The target is an acidic leucine-rich nuclear phosphoprotein 32 family member from Bilateria, possibly a single domain of it.

Target sequence: CIASSERRSRMDMKKRIHLECIVLQVKELVLDNCRSNEGKIEGLTDEFEELEFLSTINVGLTTVAHLPKLKKLKKLELSDNRISGGLEVLADKCPNLTHLNLSGNKIKDLSTIEPLKELGSLKSLDLFNCEVTNLNEYRDNGGKYRCISAN

Starting binder sequence: SKSEKIARLERRLDKLERQMDKAFDRIMKLFKKINAKKITFKELKSFISLIQLFRALAKEFDETDEELEEVLSQ

Here is the predicted structure of the unmutated complex.
Amino acid sequence: CIASSERRSRMDMKKRIHLECIVLQVKELVLDNCRSNEGKIEGLTDEFEELEFLSTINVGLTTVAHLPKLKKLKKLELSDNRISGGLEVLADKCPNLTHLNLSGNKIKDLSTIEPLKELGSLKSLDLFNCEVTNLNEYRDNGGKYRCISAN
Amino acid sequence: SKSEKIARLERRLDKLERQMDKAFDRIMKLFKKINAKKITFKELKSFISLIQLFRALAKEFDETDEELEEVLSQ
């Protein structure tokens, strides 16, 4: 019985160790073209501490408010959704973001994208096919949003 | 009785181990889908929920095993 108990404990320990690290092995997560529930990102927790790339293209998102803290996230693909605001969350939750694609969303006003200036590492911002790019104030303030990708 | 309690605890440990093995296998299948970039939101929720279930089962296993060891030492 003692030998059997020790063998059982070793088997469980290997599985426990593997699962303790399994979420940390996820560096890229692609959920493109699948259906979100009520326009929200679900199933993503702050246990994804090593996540560097998240893509949720064309999943019907209306909000990014449910994002956990993702300190290592560098690239966020949110194109072809229905996001119209709440972008201040990104500076808080994804502070090291370098690339943000919001093309094809419902961004209409410069005030909506103002919070993105707090993203000190941001190198690329794509707003193609968003109404905000048609504003004279957007074109006049191009230097203020210096990371905006040319189209 | 002591022998009935031991038998009950041993049956519980066996059940917990089977449940943990089943949860582990399901987690690994979903992990493969994550790596293949073929996972859905529903499956991602299942991945996290199953990891949480495995952790709860492991905790219950450890507590039950500790109880068994105490009974055996009396």

All structures and binding effects here are model predictions and should not be taken for experimental findings.

Step 1. Is a binder with F24Y, F31V and D62Y predicted to bind less well than the baseline, the best design so far?

Result: Yes, less well, so the starting design remains the baseline. On the binder's first helix, Y24 keeps target K15 and L19 and hydrogen-bonds to H18. The short V31 touches target I22 but misses Q25 and V26, which phenylalanine reaches. On the second helix, Y62 gives up a salt bridge to target R16. Either loss could outweigh the new hydrogen bond.

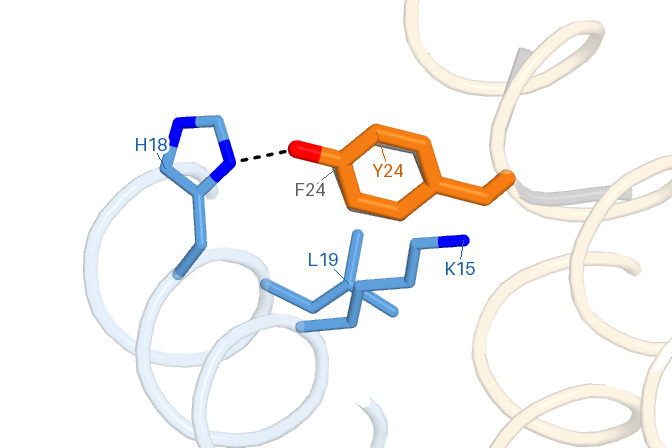
Binder F24Y beside target K15, H18 and L19, with the old side chain gray, the new one orange and target residues blue. Only one of the repeated predictions is pictured each time, with dashes for its possible hydrogen bonds; the text follows the consensus of the predictions, so the two can differ.

Step 2. Does predicted binding survive M20K, R55H and D62Q intact?

Result: Yes, it is about the same, and the baseline stands. Binder K20 forms a salt bridge with target D12, which methionine only grazes. Binder H55 trades a bridge to target E47 for contact with R16, while Q62 loses its bridge to R16. Either gains offset losses, or these charge pairs individually count for little.

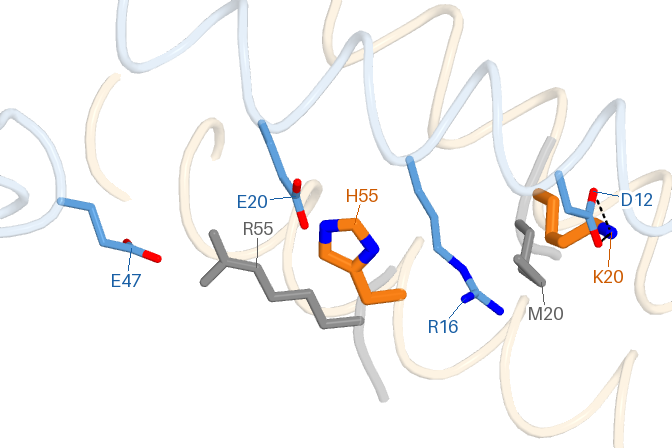
Binder R55H and M20K with target D12, R16, E20 and E47.

Step 3. What's the likely effect of F31I and T40S?

Result: A predicted loss in binding, so neither is kept. Isoleucine is hydrophobic, but lacks the ring's reach: binder I31 meets only target I22, leaving Q25 and V26. In the loop between the binder's helices, S40 lacks threonine's methyl group and only brushes target C34. Both substitutions thin the packing, and either could be responsible.

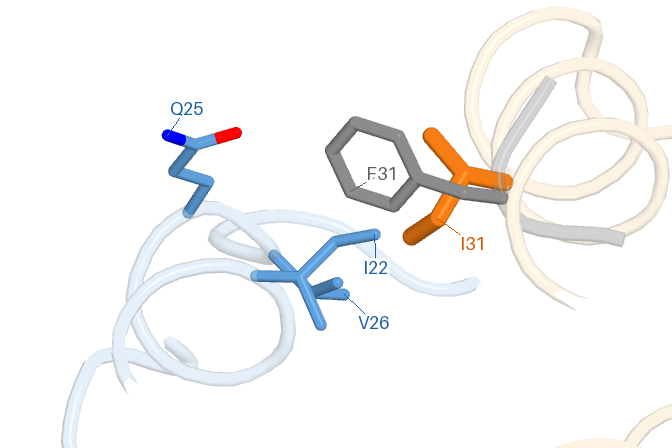
Binder F31I with target I22, Q25 and V26.

Step 4. Is the F31H and I48V variant expected to bind less well than the baseline?

Result: No, about as well, and the baseline is unchanged. Binder V48 still rests against target F48, as isoleucine does. Binder H31 keeps only target I22, so losing Q25 and V26 is not always costly. Perhaps a flat ring of modest size is an acceptable stand-in, though the contacts do not explain the tolerance.

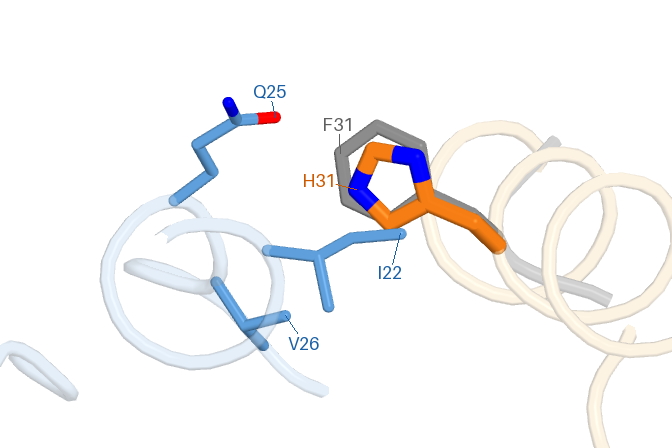
Binder F31H with target I22, Q25 and V26.

Step 5. Does modelled binding come through F31W and F47Y intact?

Result: No, it weakens greatly, and both are discarded. Binder W31, despite its size, touches only target I22. On the second helix, Y47 leaves target I22 for F48, and binder F24 loses target L19. A larger ring and an added hydroxyl may fit poorly along this hydrophobic face of the target's helix, but their effects cannot be separated.

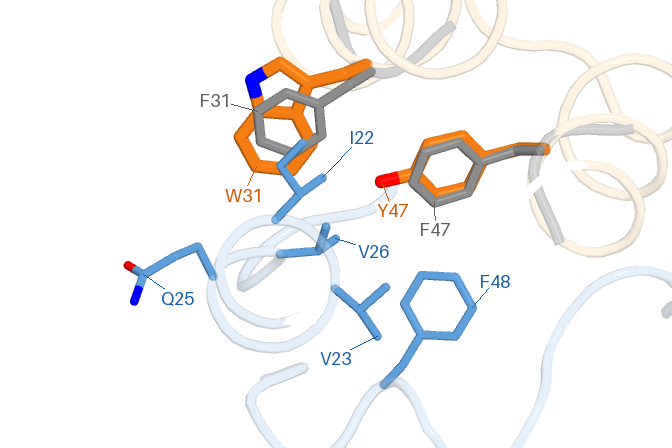
Binder F31W and F47Y with target I22, V23, Q25, V26 and F48.

Step 6. What are F24W and I48V likely to do?

Result: No real change in binding is expected, so the baseline stays. Binder W24 lies against target K15, H18 and L19, just as phenylalanine does. Binder V48 keeps target F48 and adds T45. Position 24 seems to have room for a larger ring without profiting from it.

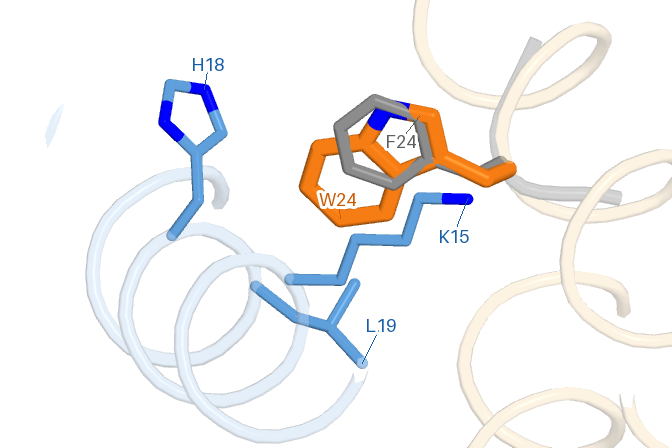
Binder F24W with target K15, H18 and L19.

Step 7. Is the variant with F31D, F41W and K45L predicted to bind less well than the baseline?

Result: Yes, less well, and it is set aside. Binder D31 puts a charge beside hydrophobic target I22 and loses Q25 and V26. At the start of the second helix, W41 hydrogen-bonds to the backbone of target C34 and gains E42 and T56, but loses R35 and V59. Binder L45 touches target E42 and G43 without lysine's salt bridge to E42. Shielding aspartate from water is one plausible cost among several.

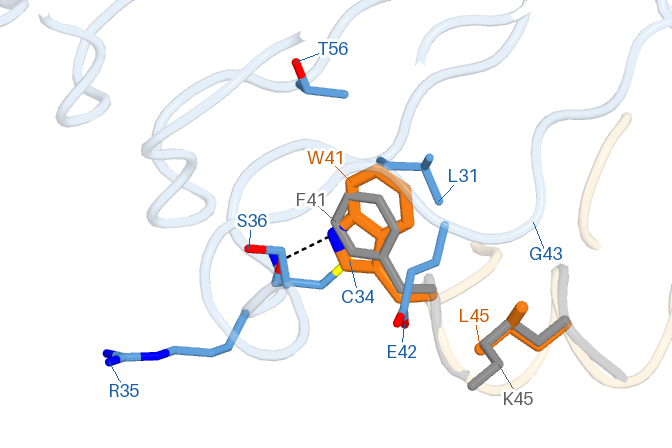
Binder F41W and K45L with target L31, C34, R35, S36, E42, G43 and T56.

Step 8. Does predicted binding hold up under F31V and D62E?

Result: No, it weakens, and neither is adopted. Binder V31 has no steady target contact, and E62 loses the bridge to target R16 despite keeping its negative charge. The whole binder shifts, and its D14 and E17 part from target R8. Preserving a charge does not guarantee preserving its pairing.

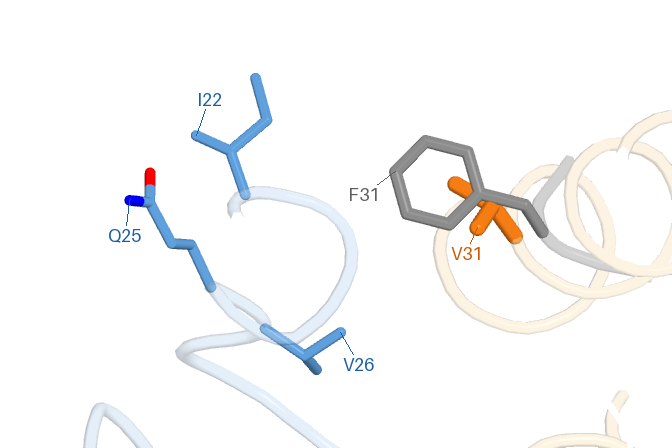
Binder F31V with target I22, Q25 and V26.

Step 9. What's the likely effect of F24R, F31V and R55N?

Result: Binding is predicted to weaken, leaving the baseline in place. Binder R24 keeps target L19 but loses H18 and K15, whose positive charge may repel it. Binder V31 only skims target I22, and N55 cannot maintain the salt bridge to target E47. F31V recurs in predicted losses, which makes it suspect, though it is never tested alone.

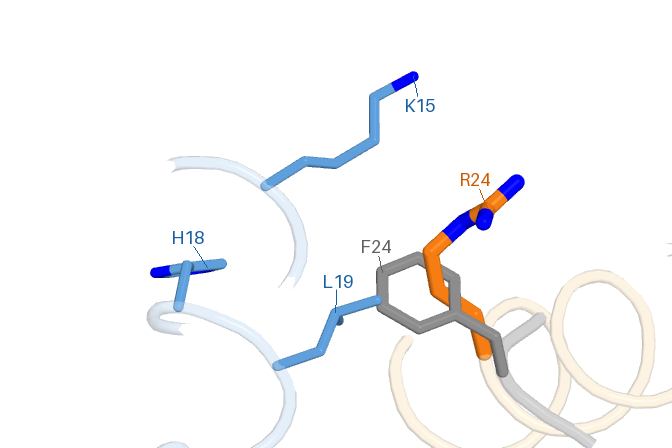
Binder F24R with target K15, H18 and L19.

Step 10. Are D14L, F31V and I34V expected to leave binding weaker than the baseline's?

Result: Yes, it is predicted to be weaker, so none is retained. Binder L14 loses aspartate's salt bridge to target R8 and finds no replacement. Near the end of the first helix, V34 keeps target V26 and adds L29. Binder V31 again reaches only target I22, and the extra contact nearby apparently does not make up for the losses.

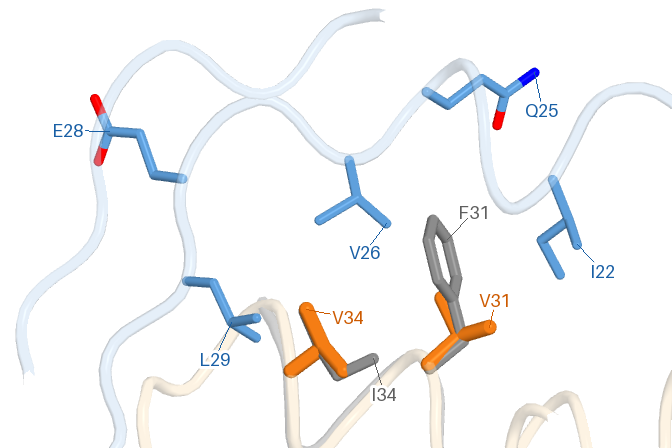
Binder I34V and F31V with target I22, Q25, V26, E28 and L29.

Step 11. Does computed binding survive K37E, T40R and D62W intact?

Result: No, it declines, and the baseline stands. In the binder's loop, K37 pairs with E28 on a target strand. E37 still touches target V30, but places a negative charge near E28, probably turning attraction into repulsion. Binder R40 keeps target C34, while W62 loses the bridge to R16. With F31 untouched, the altered charges are reasonable suspects.

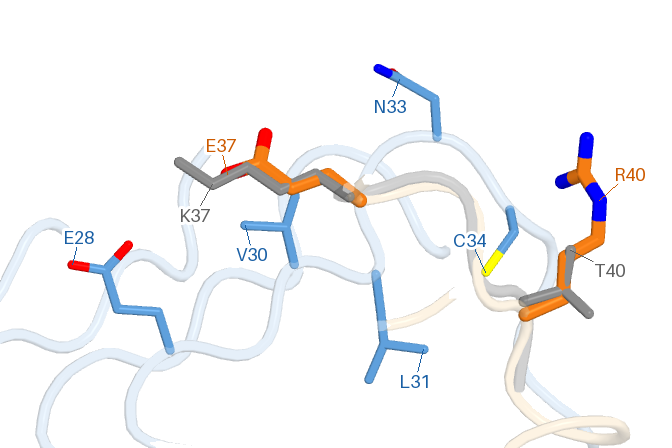
Binder K37E and T40R with target E28, V30, L31, N33 and C34.

Step 12. What is likely to come of T40V and L44Y?

Result: A large loss in binding is predicted, and both are dropped. No reliable bound arrangement emerges, so the new contacts are unknown. In the baseline, binder T40 touches target C34, and binder L44 nestles among target L29, G43 and F48. Valine is close to threonine in size, so a bulky tyrosine crowding the leucine's site is the more natural guess.

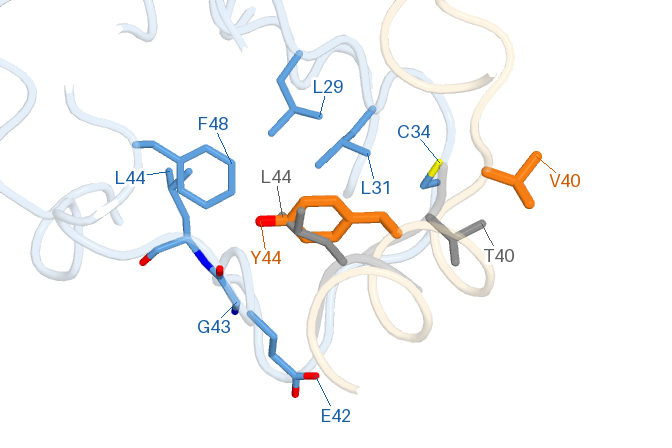
Binder L44Y and T40V with target L29, L31, C34, E42, G43, L44 and F48.

Step 13. Is the F24H and M28V variant predicted to bind less well than the baseline?

Result: No, about equally well, so the baseline is kept. Binder H24 retains target K15 and L19 and hydrogen-bonds to H18. One helical turn along, V28 loses methionine's contact with target I22 and scarcely reaches H18. The polar ring may compensate for the shorter neighbor, or both may be nearly neutral.

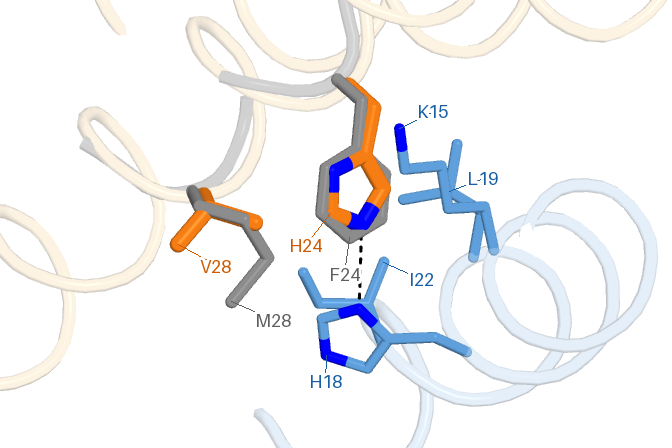
Binder F24H and M28V with target K15, H18, L19 and I22.

Step 14. Does predicted binding withstand I27Y and F61K?

Result: No, it falls sharply, and neither is carried forward. Binder Y27 still touches target L19, but binder F31 loses target Q25 and binder F47 loses target I22. That suggests the large ring disturbs the surrounding packing. Binder K61 swaps phenylalanine's contact with target R8 for a salt bridge to D12, and may share the blame.

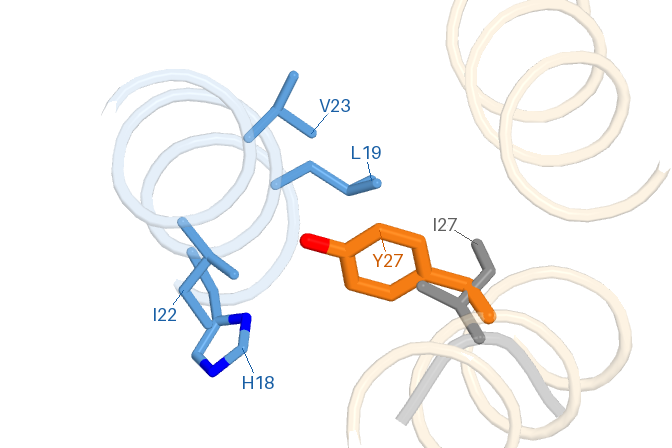
Binder I27Y with target H18, L19, I22 and V23.

Step 15. What's the likely effect of F24L, F31Y and L44V?

Result: A large drop in predicted binding, so the baseline stays. Binder Y31 keeps target I22, Q25 and V26, even adding a hydrogen bond to Q25. Binder L24 loses target H18, and V44 keeps target L29 and F48 but loses G43. These modest changes do not fully explain the drop. Taken with step 12, it hints that binder position 44 needs leucine's particular size and shape.

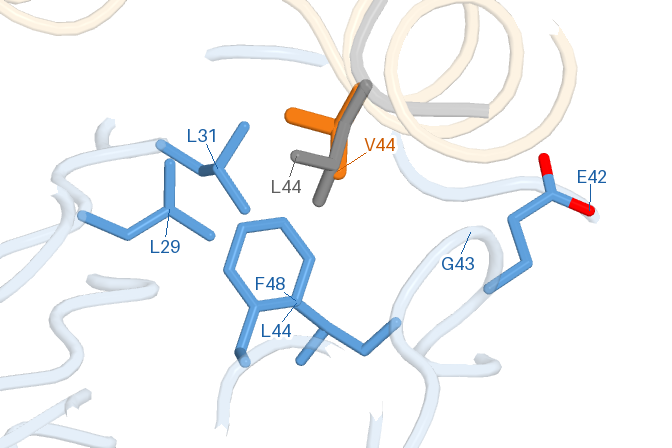
Binder L44V with target L29, L31, E42, G43, L44 and F48.

Step 16. Is a binder with D14Q, E17D and F54L expected to bind less well than the baseline?

Result: No, about as well, and the baseline remains. Binder Q14 and the shortened D17 both give up salt bridges to target R8. On the second helix, L54 keeps target L19 but loses K15 and R16. The bridges to R8 appear dispensable, perhaps because water competes well for charges at the edge of an interface.

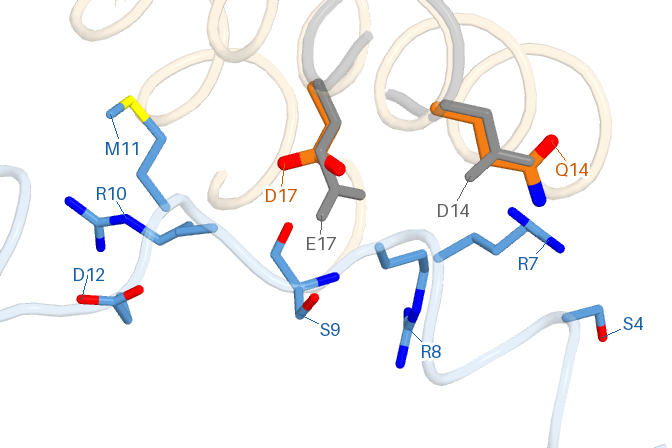
Binder E17D and D14Q with target S4, R7, R8, S9, R10, M11 and D12.

Step 17. Does modelled binding survive K15E, D21S and F24H intact?

Result: Yes, and it improves, making this variant the new baseline. Binder position 15 has no steady target contact as either lysine or glutamate. Binder S21 gives up a salt bridge to target K15, and H24 now sits against target M11 and L19. Elsewhere, binder M20 gains target R16 and binder I27 gains target I22. The first helix may seat better, but no single substitution can be credited, and F24H brings no predicted gain alongside M28V in step 13.

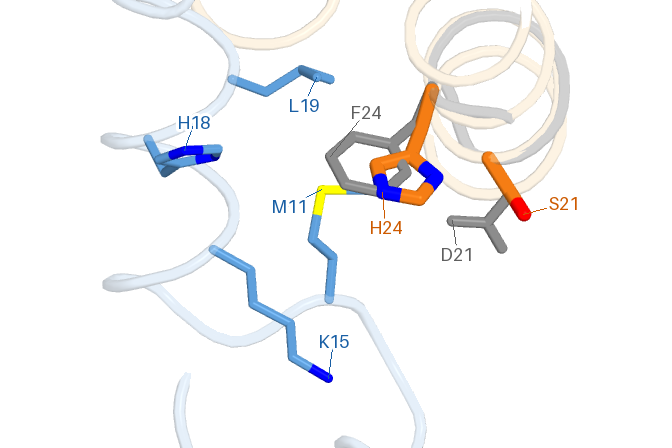
Binder F24H and D21S with target M11, K15, H18 and L19.

Step 18. What are I27V and I51V likely to do to this baseline?

Result: A gain in binding is expected, and both join the baseline. Binder V27 keeps target L19 and I22, while V51 moves from target I22 to V23. Binder F47 and I48 also gain target V23, and binder E17 hydrogen-bonds to the backbone of target M11, although contacts with target L29 and C34 are trimmed. Removing a little hydrophobic bulk from each helix may let the target's helix settle closer, which would fit the outcome with tyrosine at position 27.

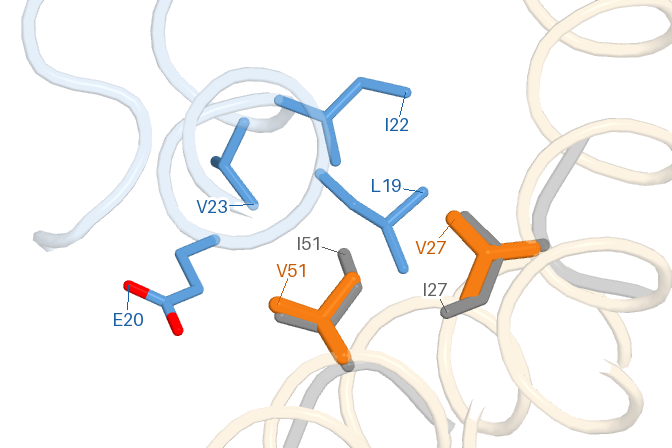
Binder I51V and I27V with target L19, E20, I22 and V23.

Step 19. Is the variant adding M28V, S46A and D65N predicted to bind less well than the baseline?

Result: Yes, less well, so these are left out. Binder positions 46 and 65 have no steady target contact before or after. Binder V28 loses methionine's hold on target L19, H24 turns from L19 to target H18, and binder F47 loses target V23. Methionine's reach may matter here, but M28V is tolerated in step 13, so any cost seems to depend on its surroundings.

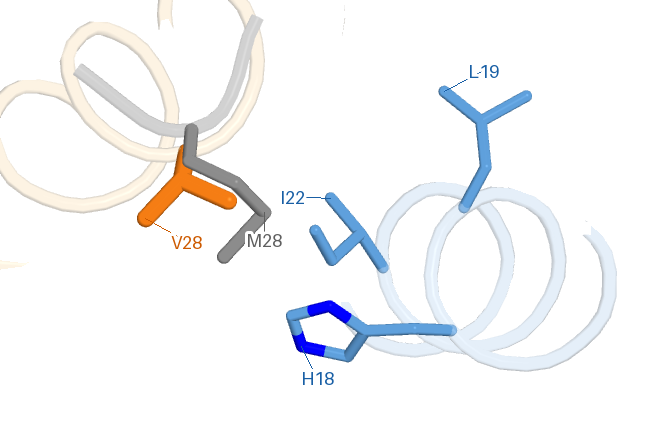
Binder M28V with target H18, L19 and I22.

The best design overall comes from step 18 and carries K15E, D21S, F24H, I27V and I51V. It is predicted to bind far better than the starting design, with a confidently modelled interface.

Final binder sequence: SKSEKIARLERRLDELERQMSKAHDRVMKLFKKINAKKITFKELKSFISLVQLFRALAKEFDETDEELEEVLSQ

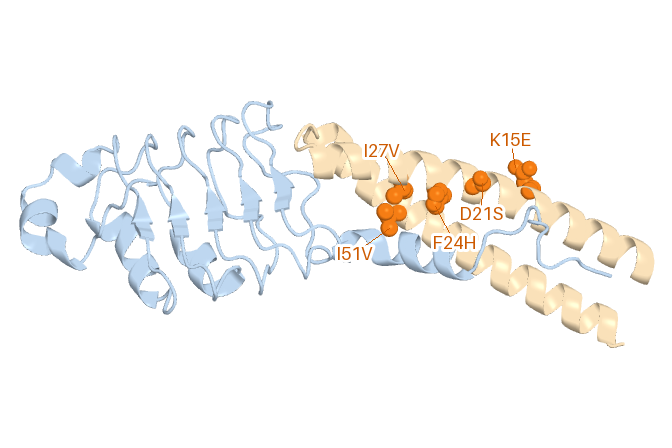
The whole final complex, with the target pale blue, the binder pale orange and side chains that differ from the start as orange spheres.

The predictions favor a closely fitted, largely hydrophobic surface around target L19, I22, V23 and V26. On the binder, that means valines at 27 and 51, methionine at 28, and phenylalanines at 31 and 47, supported by I34, I48 and F54. A ring suits position 24, with histidine in the best design. Further along, binder L44 fits against target L29, G43 and F48, and binder F41 covers the patch around target L31, C34 and V59.

Around this core, the favored design pairs binder K37 with target E28, binder R55 with target E47, and binder D62 with target R16. The latter two pairs appear negotiable, as do the bridges to target R8.

The predictions argue against tyrosine at binder position 27, tyrosine or valine at 44, and a negative charge facing target E28. Every variant replacing binder F31 fares worse except the one with histidine. Because the substitutions come in groups, these remain inferences, but they favor snug packing over extra bulk or more salt bridges.